A leucine near the end of a helix sits at the heart of this site on DNA repair protein RadC from Natrinema altunense. Around it lie nonpolar side chains, two glutamates and an arginine, facing a 94-residue helical minibinder.

Target sequence: MNLSYSEIDEKLTSPSDVKSRYNHLKEKPKEYFYAVFLRADNSVIGDKLIGAGDPSNVATDIGDIVRTASVTNAQAVILVHNHPSLKSGATEADVEVTKEVEEVLQLLGIDLLDHLIIAEPVYSMKQHGDL

Starting binder: MLRLSELGPGASKEAALAALHRGLMAVLARLPGFRVSDIRPQLDAYKQLLEDVERRYAENGTDVDLDAIERRHQRIMREIVREYEKAMRRRAAQ

The two are predicted to dock like this:
């Protein structure tokens, strides 16, 4: 399990918090898709890279999200990925995968709090009603 | 294996739902690479089970047949694994 555990009690309560943590993804030439696992109080347990790929296609492993949520006893999840083009906004594929993840997490009693797209500007799917 | 009967008679709705969620999570966590499309009918059946549990508690208070709920849950879990295995075999053959 390639889970990265937080060494400090960090809370991710706003798009600004996530922007600070993941802003470096703007520099990457490929898409990197992370899941951030949180406790009930929104402190970070850790994050995990769940997909990396071609700018035109990113494979998202929902099973890996579920396994990691199970191992960490996560109560909430935030999804994060970048657009190498820096084009802001959710693609049709982004919306589809987000709805699938949300559906599965709901059946497990886990909240999907947001999906943030690291671009210029950073795009919150929750703030734009895509969640 | 899910054991709703271990909650005891008079178990709360919240305890029953938490146990069902833990059961589904344990199954899905063991299915590397599963896709929602592979098991959509079974996830729908699980959703219906949750709705039926809500209704039974609303109608009967804590006088709810946990064994019947457990049997439905177990059947859904077995079907999820079966459909996942079929899907993985189809993809391996391609």

All structures and effects here come from structure prediction, and real binding may differ. Each trial makes one change to the template, the best design so far.

That leucine is the target's L107, which at the start touches binder residues H21 and L24 from helix 1, and L43, Y46 and K47 from helix 2. Nearby, the binder's R40 pairs with the target's E103, and its loop residue F34 rests on the target's I62, G63 and V66.

Trial 1. The takeaway for L to K at position 28: predicted binding deteriorates sharply. In helix 1, the binder's L28 only grazes the target's V66 and V104, and with lysine the complex has no reliable pose. Placing a charge among these valines is probably costly.

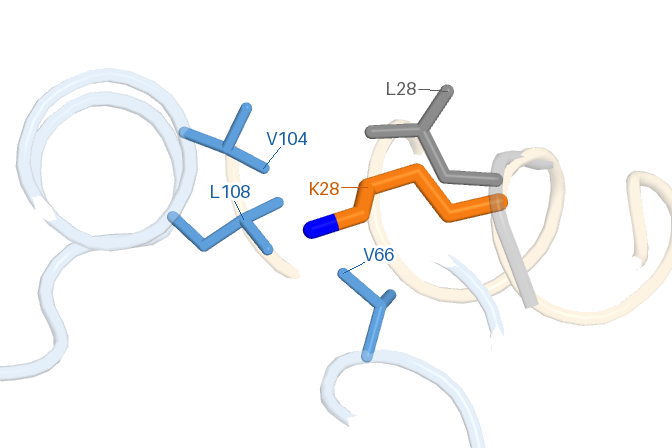
L to K at position 28, overlaid on the template's pose near target V66, V104 and L108, with the old side chain gray, the new one orange and target residues blue. Throughout, dashed lines are the polar contacts of just the one model drawn; the description keeps to bonds found in a majority of the models.

Trial 2. If R to A at position 71 is introduced, binding is expected to stay about the same. Neither side chain makes a lasting contact with the target from this spot in helix 3. The template keeps arginine.

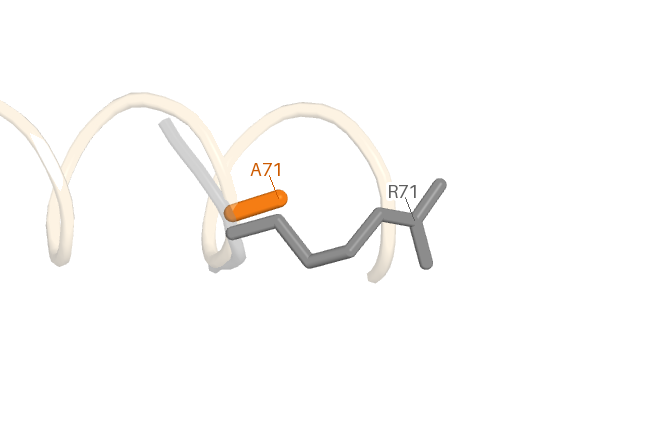
R to A at position 71, with no target residue close enough to draw.

Trial 3. L to I at position 31 is annotated as neutral for predicted affinity. The loop leucine just brushes the target's R67. Isoleucine gives up that touch, while the backbone of binder A29 gains a hydrogen bond to R67. The template stays.

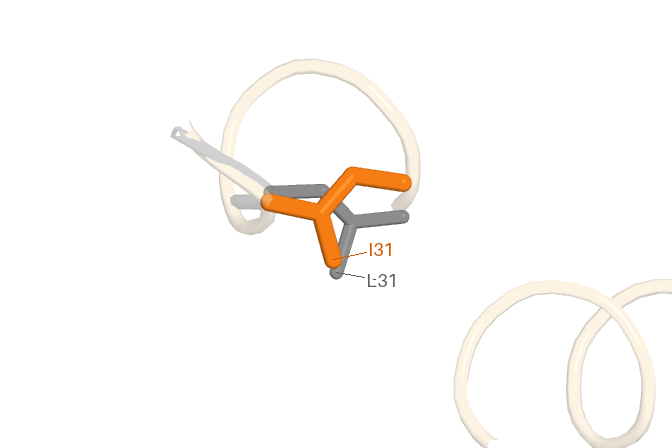
L to I at position 31, with no target residue within drawing range.

Trial 4. With K to N at position 47, the binder is modelled to associate far less readily than the template. Both side chains lie against the target's L107, but binder L24 loses its contact with that leucine. The short, polar asparagine may be a poor substitute for lysine's long hydrocarbon stem.

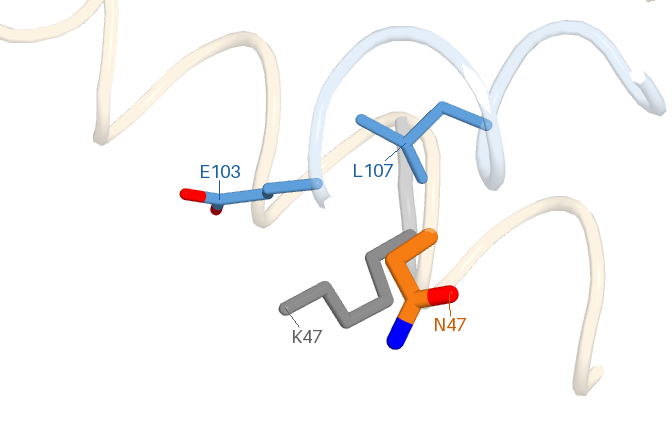
K to N at position 47, with target E103 and L107.

Trial 5. The variant with R to N at position 40 is predicted to bind less tightly. The salt bridge from helix 2 to the target's E103 disappears, as asparagine has neither the charge nor the reach. Binder L24 also leaves target L107, and binder M25 leaves target I110, so the cost may extend beyond the ion pair.

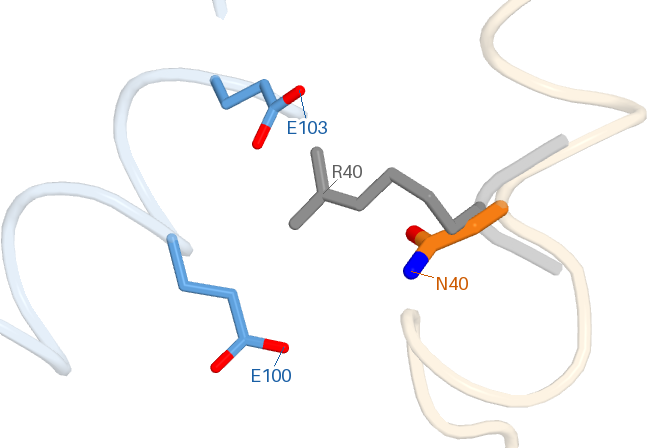
R to N at position 40, with target E100 and E103.

Trial 6. For F to Y at position 34, computed binding worsens greatly. The ring stays on the target's I62 and G63 but loses V66, and binder L24 again parts from target L107. The added hydroxyl probably sits badly on this nonpolar patch.

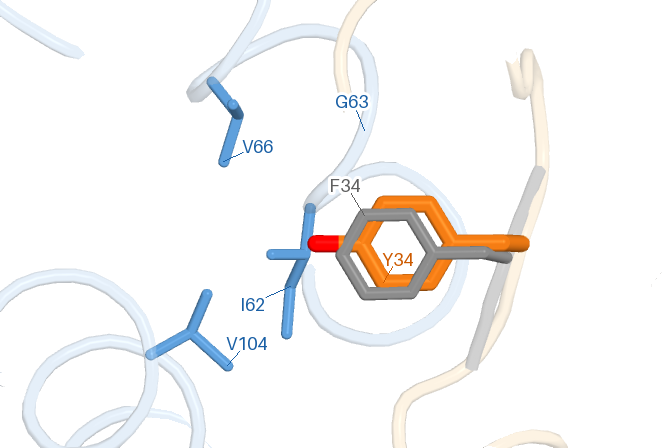
F to Y at position 34, with target I62, G63, V66 and V104.

Trial 7. The takeaway for L to P at position 28: predicted binding falls steeply. Leucine's light touch on target V66 and V104 gives way to an uncertain pose, and proline likely disturbs helix 1. Together with the lysine result, this suggests L28 matters more than its sparse contacts imply.

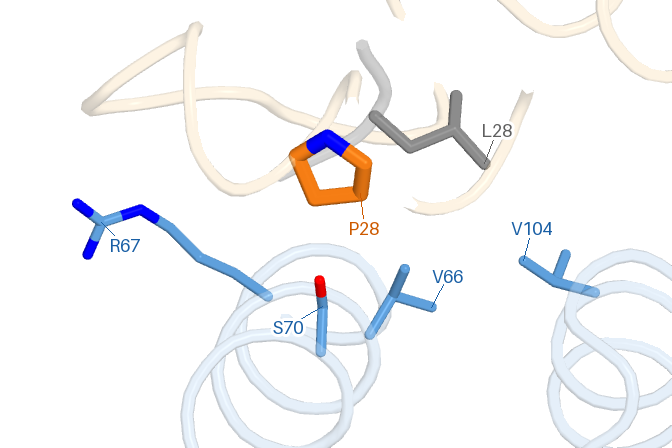
L to P at position 28, with target V66, R67, S70 and V104.

Trial 8. Introducing L to Y at position 24 is expected to weaken binding greatly. Tyrosine meets the same target residues as leucine, L107 and L108, so the contacts do not explain the drop. A bulky ring with a polar tip may fit poorly here.

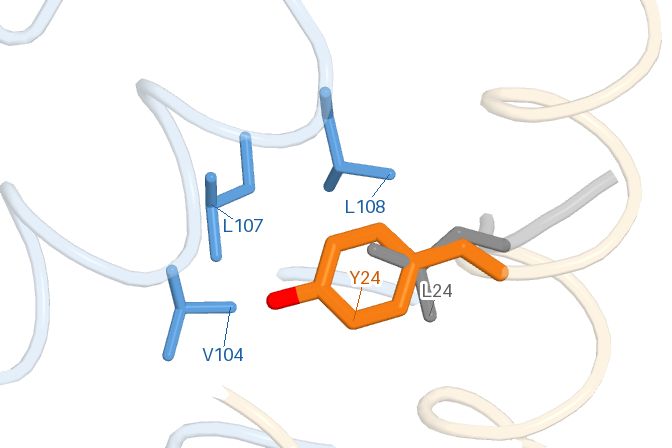
L to Y at position 24, with target V104, L107 and L108.

Trial 9. H to V at position 21 comes out neutral for predicted affinity. Histidine hydrogen-bonds to the backbone of target L107 and touches L107, L108 and G109, whereas valine reaches only L108. Binder M25 also loses target I110, and binder Y46 loses L107. A new hydrogen bond from the binder's A29 backbone to target R67 may partly compensate. The template keeps histidine.

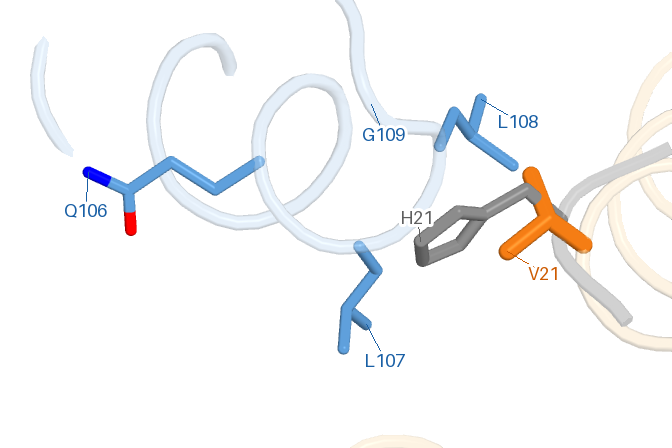
H to V at position 21, with target Q106, L107, L108 and G109.

Trial 10. With M to F at position 25, modelled association is far poorer than the template's. Phenylalanine keeps methionine's contacts with target S70, L108 and I110 and adds V66 and A69. Touching more does not help, perhaps because a rigid ring crowds a space that flexible methionine can adapt to.

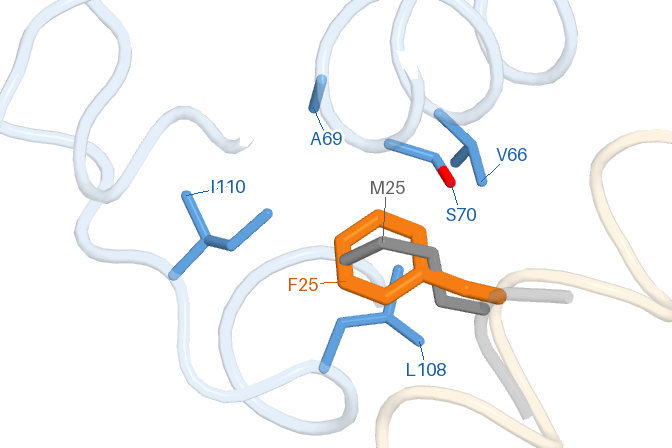
M to F at position 25, with target V66, A69, S70, L108 and I110.

Trial 11. The variant with K to I at position 47 is predicted to bind much less tightly. Like asparagine, isoleucine stays on target L107 while binder L24 loses it. Being nonpolar is apparently not enough, and lysine's length or charge may be what counts.

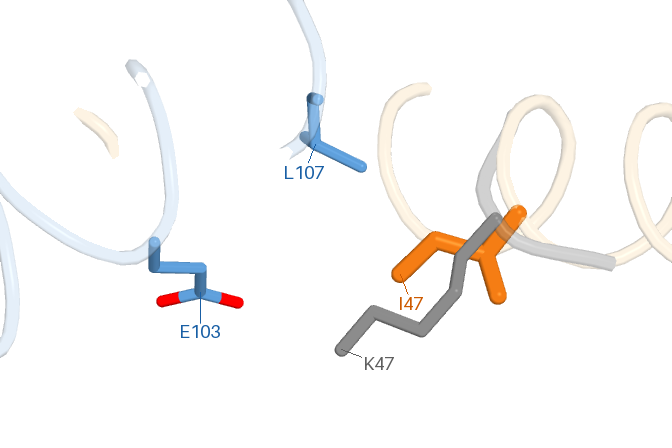
K to I at position 47, with target E103 and L107.

Trial 12. For A to I at position 29, computed binding improves. At the end of helix 1, alanine touches only the target's R67, while isoleucine reaches V66 as well. The larger side chain plausibly fills space between the valine and the arginine's stem, outweighing binder M25's lost contact with target I110. This variant becomes the template.

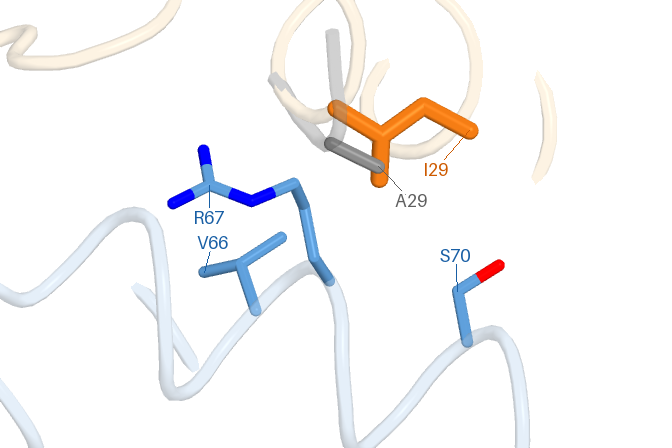
A to I at position 29, with target V66, R67 and S70.

Trial 13. The takeaway for L to M at position 31: predicted binding holds steady. Methionine drops leucine's faint contact with target R67, and binder H21 loses its hydrogen bond to the target's L107 backbone. Neither seems essential, and the template is unchanged.

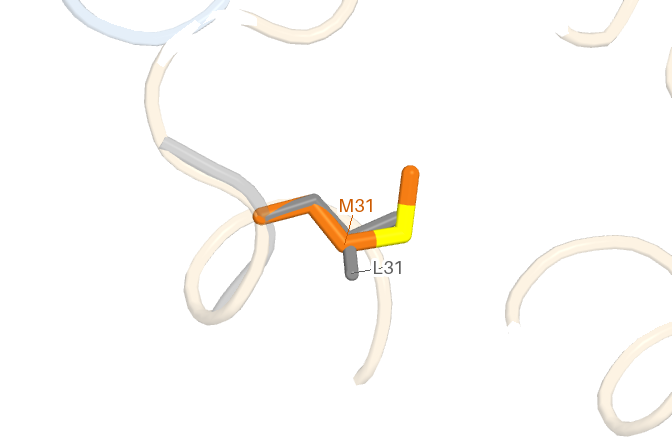
L to M at position 31, with no target residue near enough to show.

Trial 14. If L to I at position 50 is introduced, binding is expected to weaken. In this template, L50 of helix 2 lies against the target's L107. Isoleucine, which branches closer to the backbone, makes no stable contact, and that loss may account for the decline.

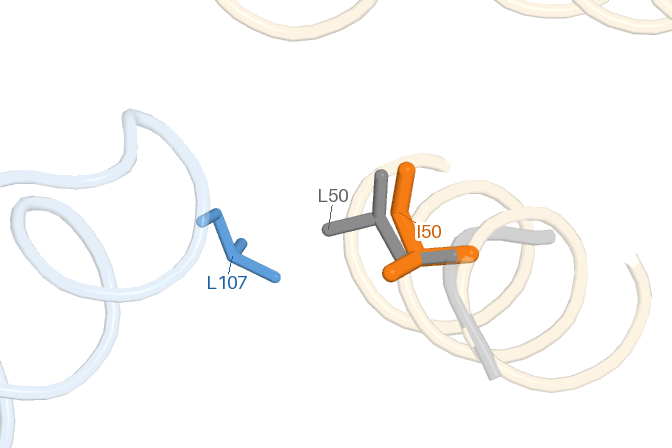
L to I at position 50, with target L107.

Trial 15. K to I at position 47, now alongside I29, is annotated as strongly reducing predicted affinity. The position still touches target L107, but this time binder L50 loses its hold on it. Each replacement of K47 has cost a neighbor that contact, suggesting lysine supports the packing around it.

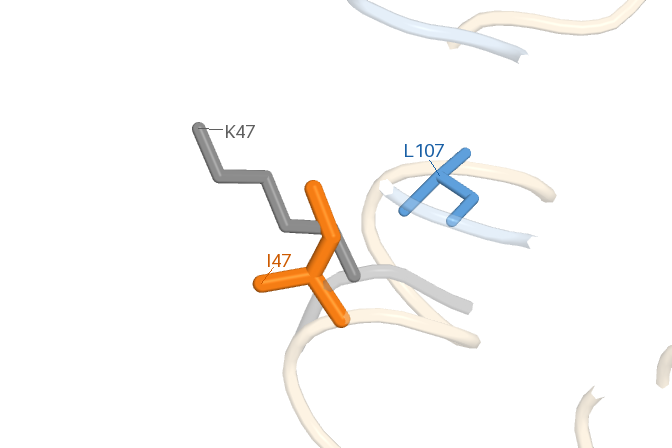
K to I at position 47, with target L107.

Trial 16. With Y to Q at position 46, the binder is modelled to associate more readily than the template. Tyrosine rests on target L107, which glutamine only skims. Binder H21 gains contact with L107, and binder D44 no longer sits close to the like-charged target E103. Removing the ring may let the helices settle more comfortably. This variant, carrying I29 and Q46, becomes the template.

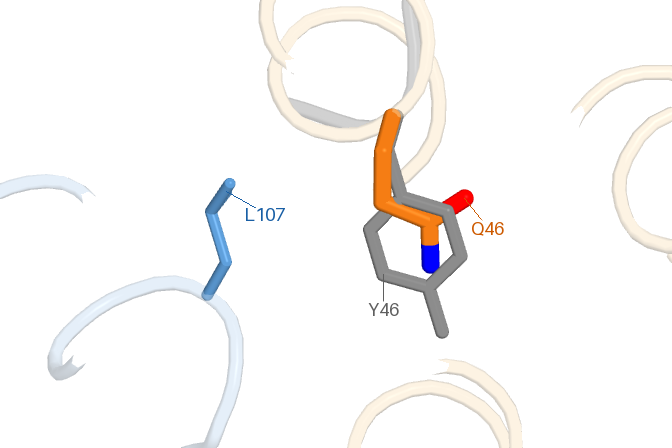
Y to Q at position 46, with target L107.

Trial 17. The variant with L to I at position 50, now alongside Q46, is predicted to bind about as tightly as the template. Here isoleucine preserves leucine's contact with target L107, unlike in trial 14, so its effect seems to depend on the surrounding packing. Leucine is kept.

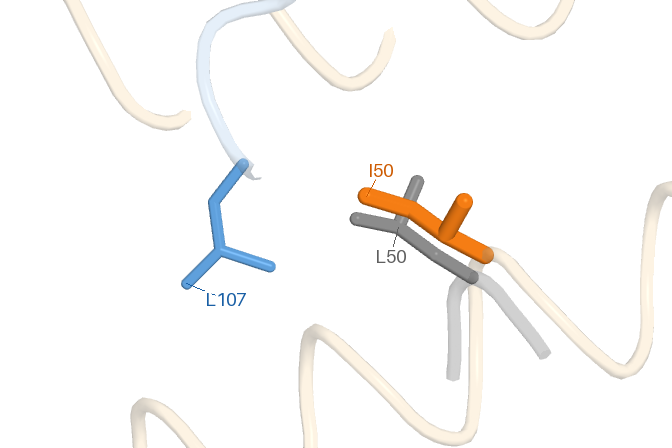
L to I at position 50 in the Q46 template, with target L107.

The best design is the one from trial 16, combining A to I at position 29 with Y to Q at position 46. Its interface is modelled with confidence, and its predicted binding is far better than the starting binder's.

Final binder: MLRLSELGPGASKEAALAALHRGLMAVLIRLPGFRVSDIRPQLDAQKQLLEDVERRYAENGTDVDLDAIERRHQRIMREIVREYEKAMRRRAAQ

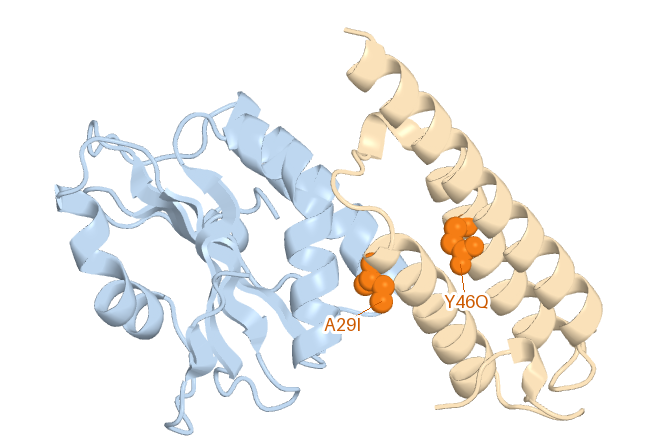
The whole final complex, with the target pale blue, the binder pale orange and the changed side chains as orange spheres.

The predictions favor a binder that surrounds the target's L107 with H21, L24, L43, K47 and L50. Position 24 does best as leucine and position 47 as lysine, while position 46 prefers glutamine to tyrosine. On the target's other helix, they favor flexible M25 against V66 and S70, branched I29 against V66 and R67, and the nonpolar ring of F34 on I62 and G63. Binder R40 supplies the long, positive partner for target E103, with binder V36 resting on target E100. Binder positions 21, 31 and 71 tolerate the changes tried. The predictions argue against aromatic rings at 24 or 25, lysine or proline in place of L28, a hydroxyl on the ring at 34, and shorter, uncharged side chains at 40 or 47.